User: Which surface of the target, an alpha/beta hydrolase from Actinomycetes, does this nanobody cover?

Target: MVSGNPTIVLVHGAFADGSGFNAVAKRLVADGHPVVAAPNPLRGLAFDAAQVRALLDSIEGPIVLVGHSYGGAVISTAAAGNTKVKALVYLAAFVPETGESAQALVEKFPGSTVGESLKPVPLPDGQVDLYIDPKVFHPHFAADVSAEEAAFYSITQRPATGAALGEPATGPQAWHTIPNYNLISGADRIIPPATQEFMAQRSGAKTQVVEGASHMVFVSRPGAAVGLIETAVREQTSIR

Starting nanobody: EVQLVESGGGLVQAGGSLRLSCVASGISLSHSILAWYRQPPGNERDWVATIMGSGTNYADSVKGRFTVSRDNAKNTLYLQMNSLEPEDTATYYCWDFTDPIWGQGTLVTVSS

Predicted structure:
Amino acid sequence: MVSGNPTIVLVHGAFADGSGFNAVAKRLVADGHPVVAAPNPLRGLAFDAAQVRALLDSIEGPIVLVGHSYGGAVISTAAAGNTKVKALVYLAAFVPETGESAQALVEKFPGSTVGESLKPVPLPDGQVDLYIDPKVFHPHFAADVSAEEAAFYSITQRPATGAALGEPATGPQAWHTIPNYNLISGADRIIPPATQEFMAQRSGAKTQVVEGASHMVFVSRPGAAVGLIETAVREQTSIR
Amino acid sequence: EVQLVESGGGLVQAGGSLRLSCVASGISLSHSILAWYRQPPGNERDWVATIMGSGTNYADSVKGRFTVSRDNAKNTLYLQMNSLEPEDTATYYCWDFTDPIWGQGTLVTVSS
């Protein structure tokens, strides 16, 4: 027996939290989907993927798994071998192959301003949290979001460790076996559009480009994100 | 084993310049997120500058005076310090965020 609507799991990236998904989540809930905004620790790629995998294992029925930015790398590892995950949806996201890190991918093509935007905070035991500096968050991370909204997102961002950003993906990557969809942010200053296009082509994704959109495309253009997610639901979780 | 070795510190008069070096072994700096920190005598370590790819960022107190760069062929991180002030007196450390380890640092003393 095929269950009802799939559960949509939303995974945020570095320098973000679940609040960025508010508009997307409200629309998906209004359309009758169960929605979970997964916590993403941002401590290490393998560690973060294991945490998300544990959440996926707890969900009954089919899943559509959505990742923003670094969250794309997390879902690519977390979903490997999970038969409940019927589709992957990438929103301005990394789609690594085994052996690639978020840092290496962001450097693959010119145009990223992430490096000049980082502000480190030293932690005990010698670890360091990396933030996008709030003073430059709006123009680099969220340029097509209102200044007021961008200011709030800069306050609520979750930092990532340098190790999380530099850790290569290991093991099978889920996009090799699970259908995937990619929303490309056409004016993204964090992950250059050319880098996103390269990854989307390599993964065989059904791709949409949102011209003029910043890295926070799912905030500025929530209709585009919802539309692609719902396309993935219709195409991959229909009754067979 | 990863090692980061700082050098180039010394005594300099206010207004002078120094260039610090950080040589890495056991890791390639070409794909690392790297930083310079400094620890003034009797104080906590303060962030000075970060480099990731071609992107750089600086603490407000050093912006315009200090420049971070790296030479991938020599596996070396640099800090060019110009227009030095007595407040720049500190032990300077390089730091790799992907493999965090502190070296011994190099002492810079700026006399008035």

Advisor: It covers a patch of helices and strands. Numbering sequentially along each chain, the target offers polar Gln103, Glu107 and Glu116 alongside nonpolar Leu118, Pro120, Val128 and Leu130. All structures and binding effects here are computed, and none of these binders has been made or tested.

User: Each round mutates the template, the best binder so far. The first mutation is p.Thr50Leu, in CDR2, where threonine grazes target Pro120. Does it reduce predicted affinity?

Advisor: No, affinity seems to increase greatly, and this becomes the template. Leucine packs against Pro120, probably because a longer, nonpolar side chain reaches and suits that ring. Binder His31 also gains contact with target Ala104.

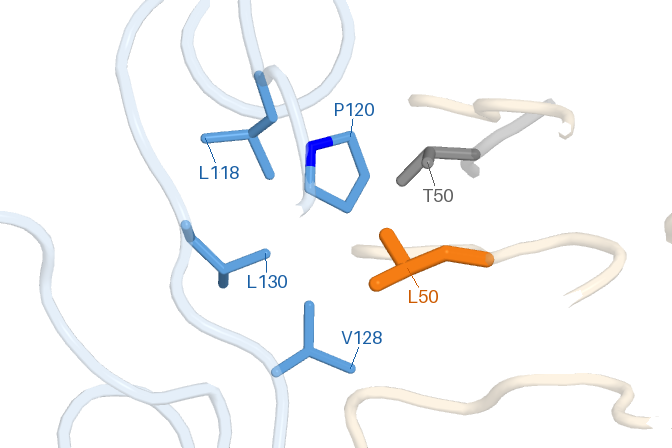
Binder p.Thr50Leu near target Leu118, Pro120, Val128 and Leu130, with the old side chain gray, the new one orange and target residues blue. Here and below, any dashes link polar atoms that lie close in one sampled model; only those that persist from model to model count as bonds in the text.

User: Next, p.Leu50Phe replaces that leucine on target Pro120. What is the predicted binding consequence?

Advisor: Decline. Phenylalanine contacts target Leu118 and Leu130 instead, suggesting that the ring cannot sit where leucine does. Leucine stays.

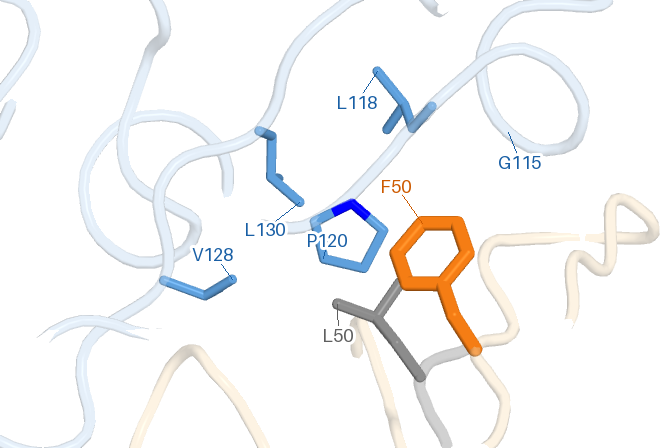
Binder p.Leu50Phe near target Leu118, Pro120 and Leu130.

User: CDR2's Gly55 lightly touches target Gly115 and Glu116. Going by the predictions, would I regret ordering p.Gly55Pro?

Advisor: Probably; modelled binding gets much worse. Proline presses against both residues, but binder Leu50 loses target Pro120. The loop may need glycine's flexibility or small size, so glycine stays.

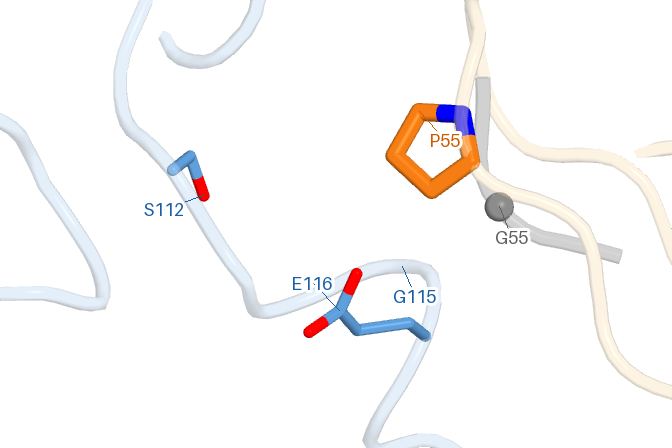
Binder p.Gly55Pro near target Gly115 and Glu116.

User: With p.Leu50Tyr replacing the leucine against target Pro120, does the binder hold more tightly or more loosely?

Advisor: Far more loosely, by prediction, so the template stands. No reliable bound arrangement emerges. As with phenylalanine, an aromatic ring may be too bulky here.

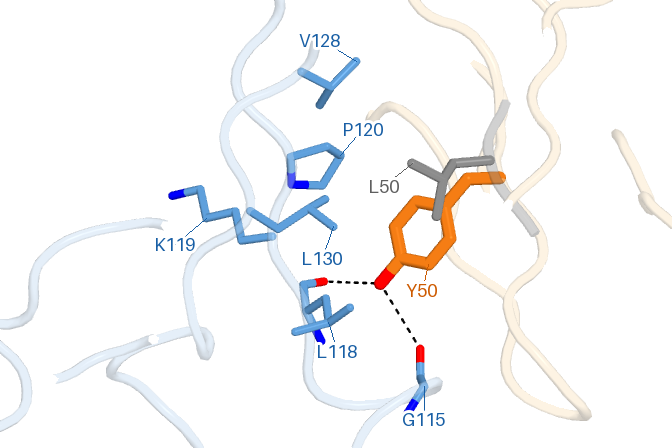
Binder p.Leu50Tyr near target Leu118, Pro120 and Val128.

User: Ser32 in CDR1 just brushes target Gln103. Would p.Ser32Arg disrupt binding?

Advisor: No, predicted binding looks undisturbed. Arginine also only brushes Gln103, apparently finding no use for its charge. The template keeps serine.

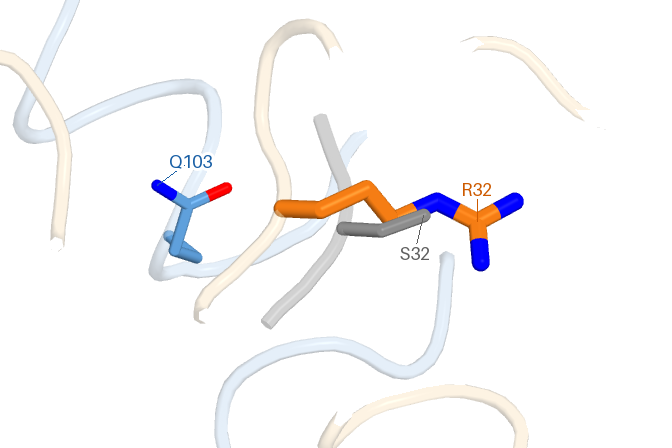
Binder p.Ser32Arg near target Gln103.

User: How should p.Gly55Ile, replacing the glycine beside target Gly115 and Glu116, rank against the template?

Advisor: Far below it in predicted binding, and it is dropped. The complex cannot be modelled with confidence. Like proline, branched isoleucine restricts the backbone and adds bulk, which may distort the loop.

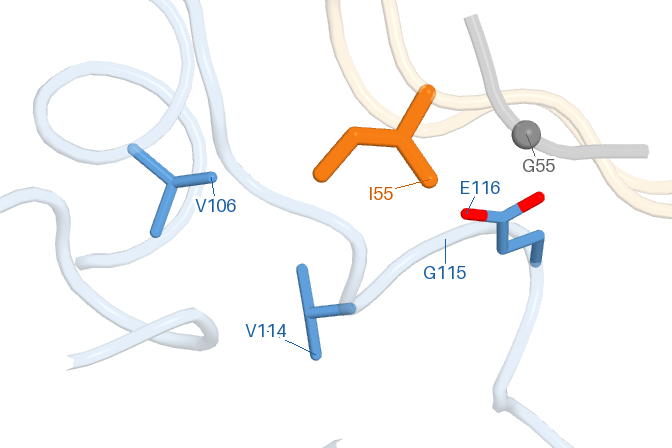
Binder p.Gly55Ile near target Val114, Gly115 and Glu116.

User: Trp95, in CDR3, rests on target Gly126. Does p.Trp95Gln reduce affinity?

Advisor: No, predicted affinity rises sharply, giving a new template. Glutamine only skims target Gly126 and Val128. Binder Asn57 gains packing and a backbone hydrogen bond with target Glu116, while binder Gly53 loses its bond to target Glu107 and binder Phe97 leaves target Gly162. These trades don't clearly explain the gain; perhaps removing bulk lets the nanobody settle better.

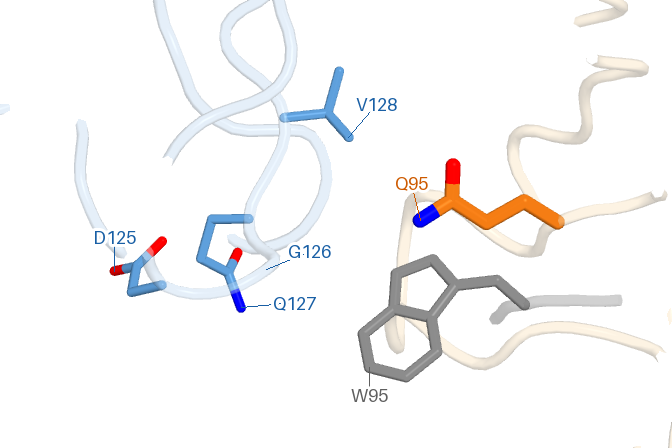
Binder p.Trp95Gln near target Gly126 and Val128.

User: What is predicted for p.Gly55Lys, at the glycine grazing target Gly115 and Glu116?

Advisor: Decline. Lysine packs against both and forms a salt bridge with Glu116, yet binder Leu50 loses its contact with target Leu118. Even a complementary charge apparently cannot repay the loss of glycine, which stays.

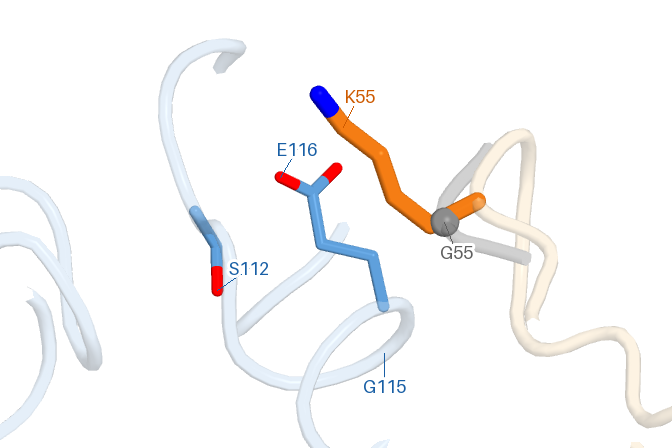
Binder p.Gly55Lys near target Gly115 and Glu116.

User: His31 in CDR1 skims target Gln103 and Ala104, while Met52 in CDR2 lies against target Gln103, Val114 and Gly115. Would I regret ordering p.His31Asn with p.Met52Ile?

Advisor: Probably; predicted binding worsens, and neither is kept. Asparagine makes the same faint contacts, isoleucine trades Val114 for target Leu118, and binder Ile33 loses target Leu165. Branching at position 52 may fit poorly, but the two mutations' effects cannot be separated.

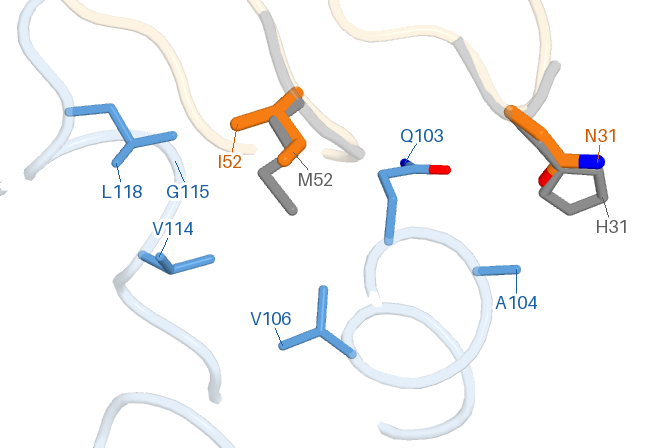
Binder p.His31Asn and p.Met52Ile near target Gln103, Ala104, Val114, Gly115 and Leu118.

User: Does p.Met52His alone, replacing the methionine on target Gln103, Val114 and Gly115, tighten or loosen binding?

Advisor: Neither; it is predicted to bind about as well, so methionine remains. Histidine hydrogen-bonds to target Glu107 and the Gln103 backbone, and binder His31 and Gly53 also bond to Glu107. Losing Val114, Gly115 and binder Asn57's bond to target Glu116 may cancel those gains.

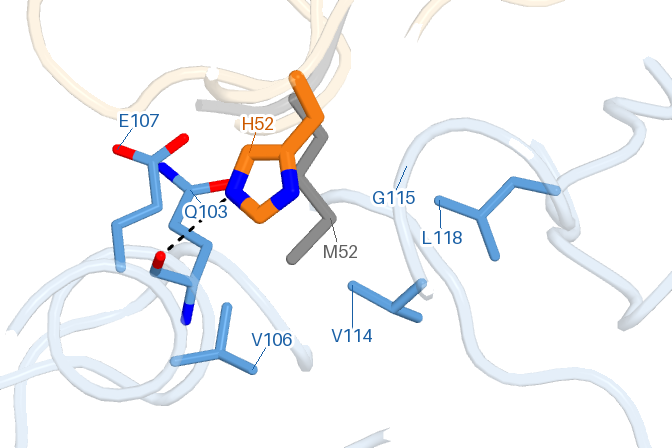
Binder p.Met52His near target Gln103, Glu107, Val114 and Gly115.

User: CDR2's Gly53 makes slight contact with target Gln103 and Glu107. Would p.Gly53Arg disrupt binding?

Advisor: Yes, computed binding weakens, so glycine stays. Arginine lies against Glu107 and bonds to it through its own backbone, without a salt bridge. Despite new bonds elsewhere, binder Ile33 loses target Leu165, binder Met52 loses target Gln103, and binder Asn57 loses its bond to target Glu116. The added bulk likely displaces its neighbours.

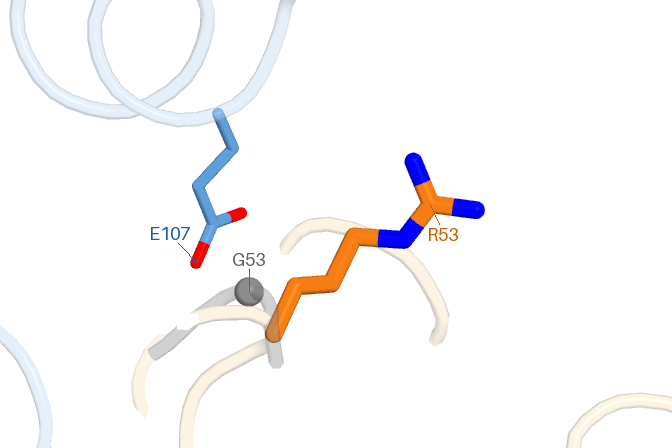
Binder p.Gly53Arg near target Glu107.

User: Phe97 in CDR3 sits on target Pro120, Val128 and Leu130. Where does p.Phe97Tyr rank?

Advisor: Above the template in predicted binding, so it takes over. Tyrosine keeps the same nonpolar partners, and the contacts don't reveal why its hydroxyl helps.

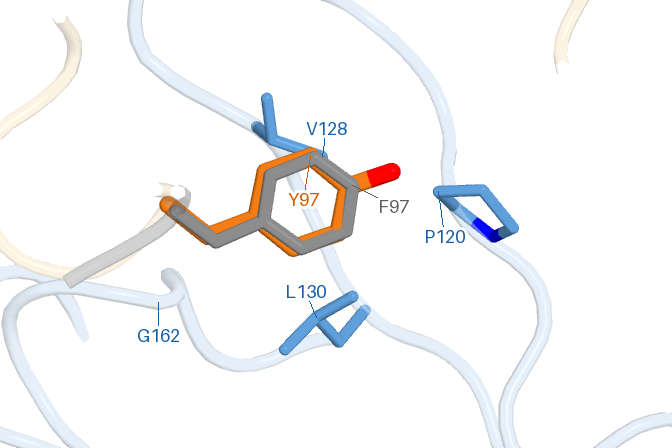
Binder p.Phe97Tyr near target Pro120, Val128 and Leu130.

User: Leu50 now packs against target Leu118 and Pro120. Does p.Leu50Phe reduce affinity on this template?

Advisor: Yes, predicted affinity falls steeply, and leucine is retained. Phenylalanine keeps both partners and adds target Gly115, but binder Met52 loses target Val114. The ring probably crowds this site despite its extra contact.

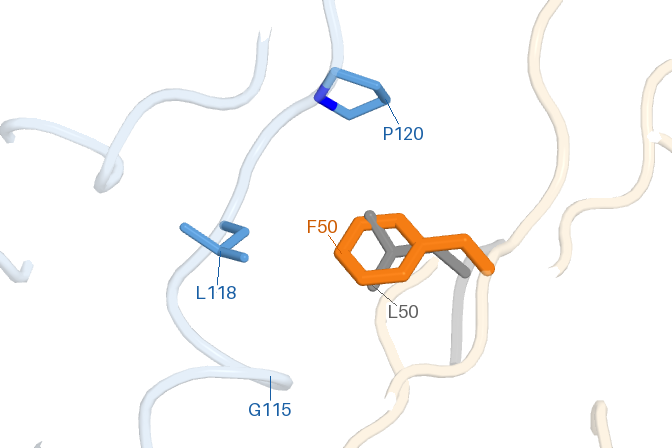
Binder p.Leu50Phe near target Gly115, Leu118 and Pro120.

User: CDR2's Ser54 hydrogen-bonds to target Glu107 through both backbone and side chain. What is the predicted effect of p.Ser54Arg?

Advisor: None. Arginine bonds to the Glu107 backbone instead, seemingly an even exchange. The template is unchanged.

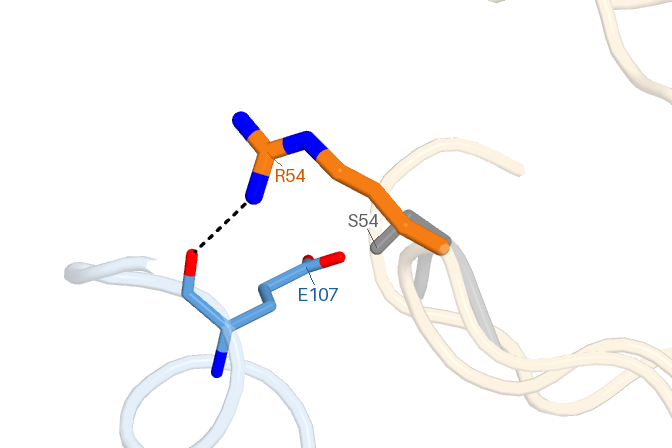
Binder p.Ser54Arg near target Glu107.

User: Ile33 in CDR1 leans on target Gln103 and Leu165, and Ser54 still bonds to target Glu107. Would I regret ordering p.Ile33Val with p.Ser54Arg?

Advisor: No, predicted binding improves, and both enter the template. Valine contacts target Leu130. Arginine bonds to the backbone of target Glu107 and Lys108 and packs against Glu107 and Pro110. The backbones of binder Ser30 and His31 gain bonds to target Gln103 and Ser101, respectively, though binder Trp47 loses target Lys119. Since arginine alone is neutral, the smaller valine probably matters, by itself or with arginine, perhaps by letting CDR1 sit closer.

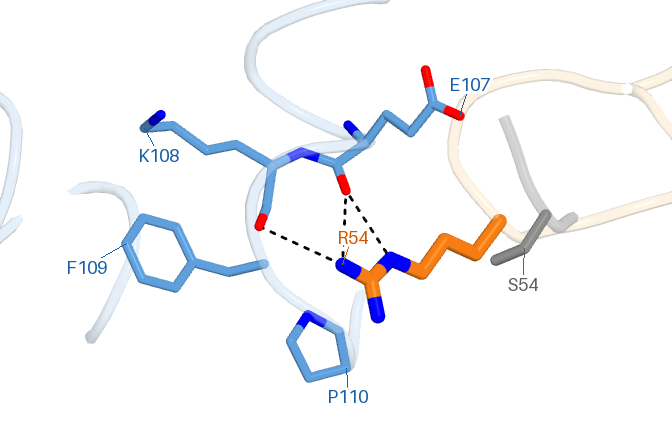
Binder p.Ser54Arg near target Glu107, Lys108 and Pro110.

User: Tyr58 in CDR2 only grazes target Lys119. Does p.Tyr58His make binding tighter or looser?

Advisor: Looser, by prediction, so tyrosine stays. Histidine makes no lasting target contact. Binder Thr98 gains a bond to the backbone of target Gly162, but CDR1 loses its new backbone bonds and Val33's contact with target Leu130. Tyrosine may support the binder's positioning indirectly.

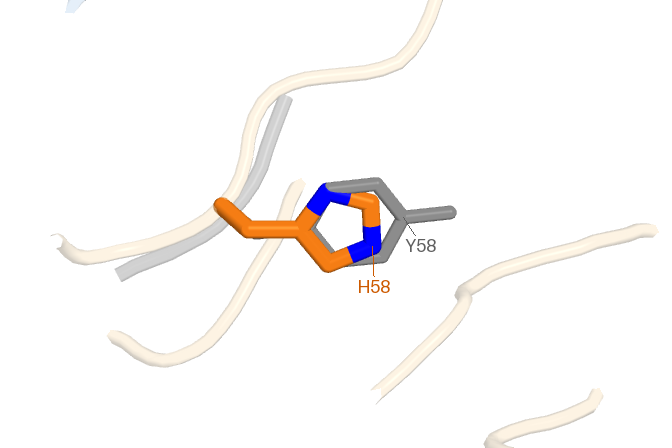
Binder p.Tyr58His, with no target residue close enough to be drawn.

User: Which design comes out best overall?

Advisor: The one carrying p.Ile33Val, p.Thr50Leu, p.Ser54Arg, p.Trp95Gln and p.Phe97Tyr. It is predicted to bind far better than the starting nanobody, with a confidently modelled interface.

Final nanobody: EVQLVESGGGLVQAGGSLRLSCVASGISLSHSVLAWYRQPPGNERDWVALIMGRGTNYADSVKGRFTVSRDNAKNTLYLQMNSLEPEDTATYYCQDYTDPIWGQGTLVTVSS

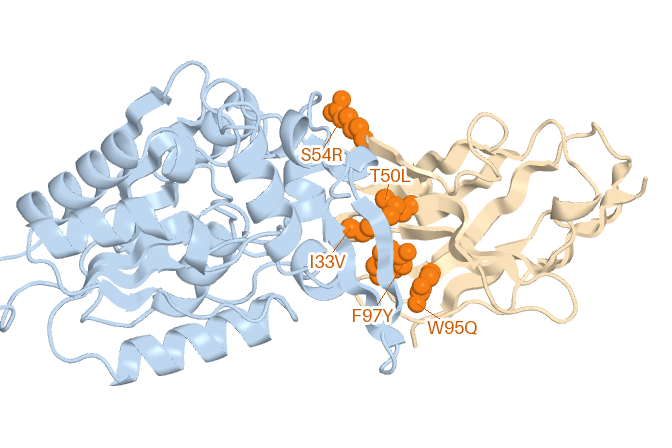
The whole final complex, with the target pale blue, the binder pale orange and side chains that differ from the start as orange spheres.

User: What does this target want from a binder?

Advisor: The predictions favor closely fitted nonpolar side chains over target Leu118, Pro120, Val128 and Leu130, supplied by binder Leu50, Tyr97, Val33 and framework Trp47. Binder Met52 extends that packing to target Val114 and Leu165, though histidine does about as well in an earlier template.

Around this core, they favor hydrogen bonds involving backbone atoms: binder Ser30 and Gly53 with target Gln103, binder His31 with target Ser101, and binder Asn57 with target Glu116 and Leu118. Binder Arg54 reaches the backbone of target Glu107 and Lys108, with a gain seen only alongside Val33.

On the binder, they favor keeping glycine at 53 and 55, tyrosine over histidine at 58, and glutamine over tryptophan at 95. They argue against aromatic rings at 50, and against adding positive charges merely because a target glutamate is nearby.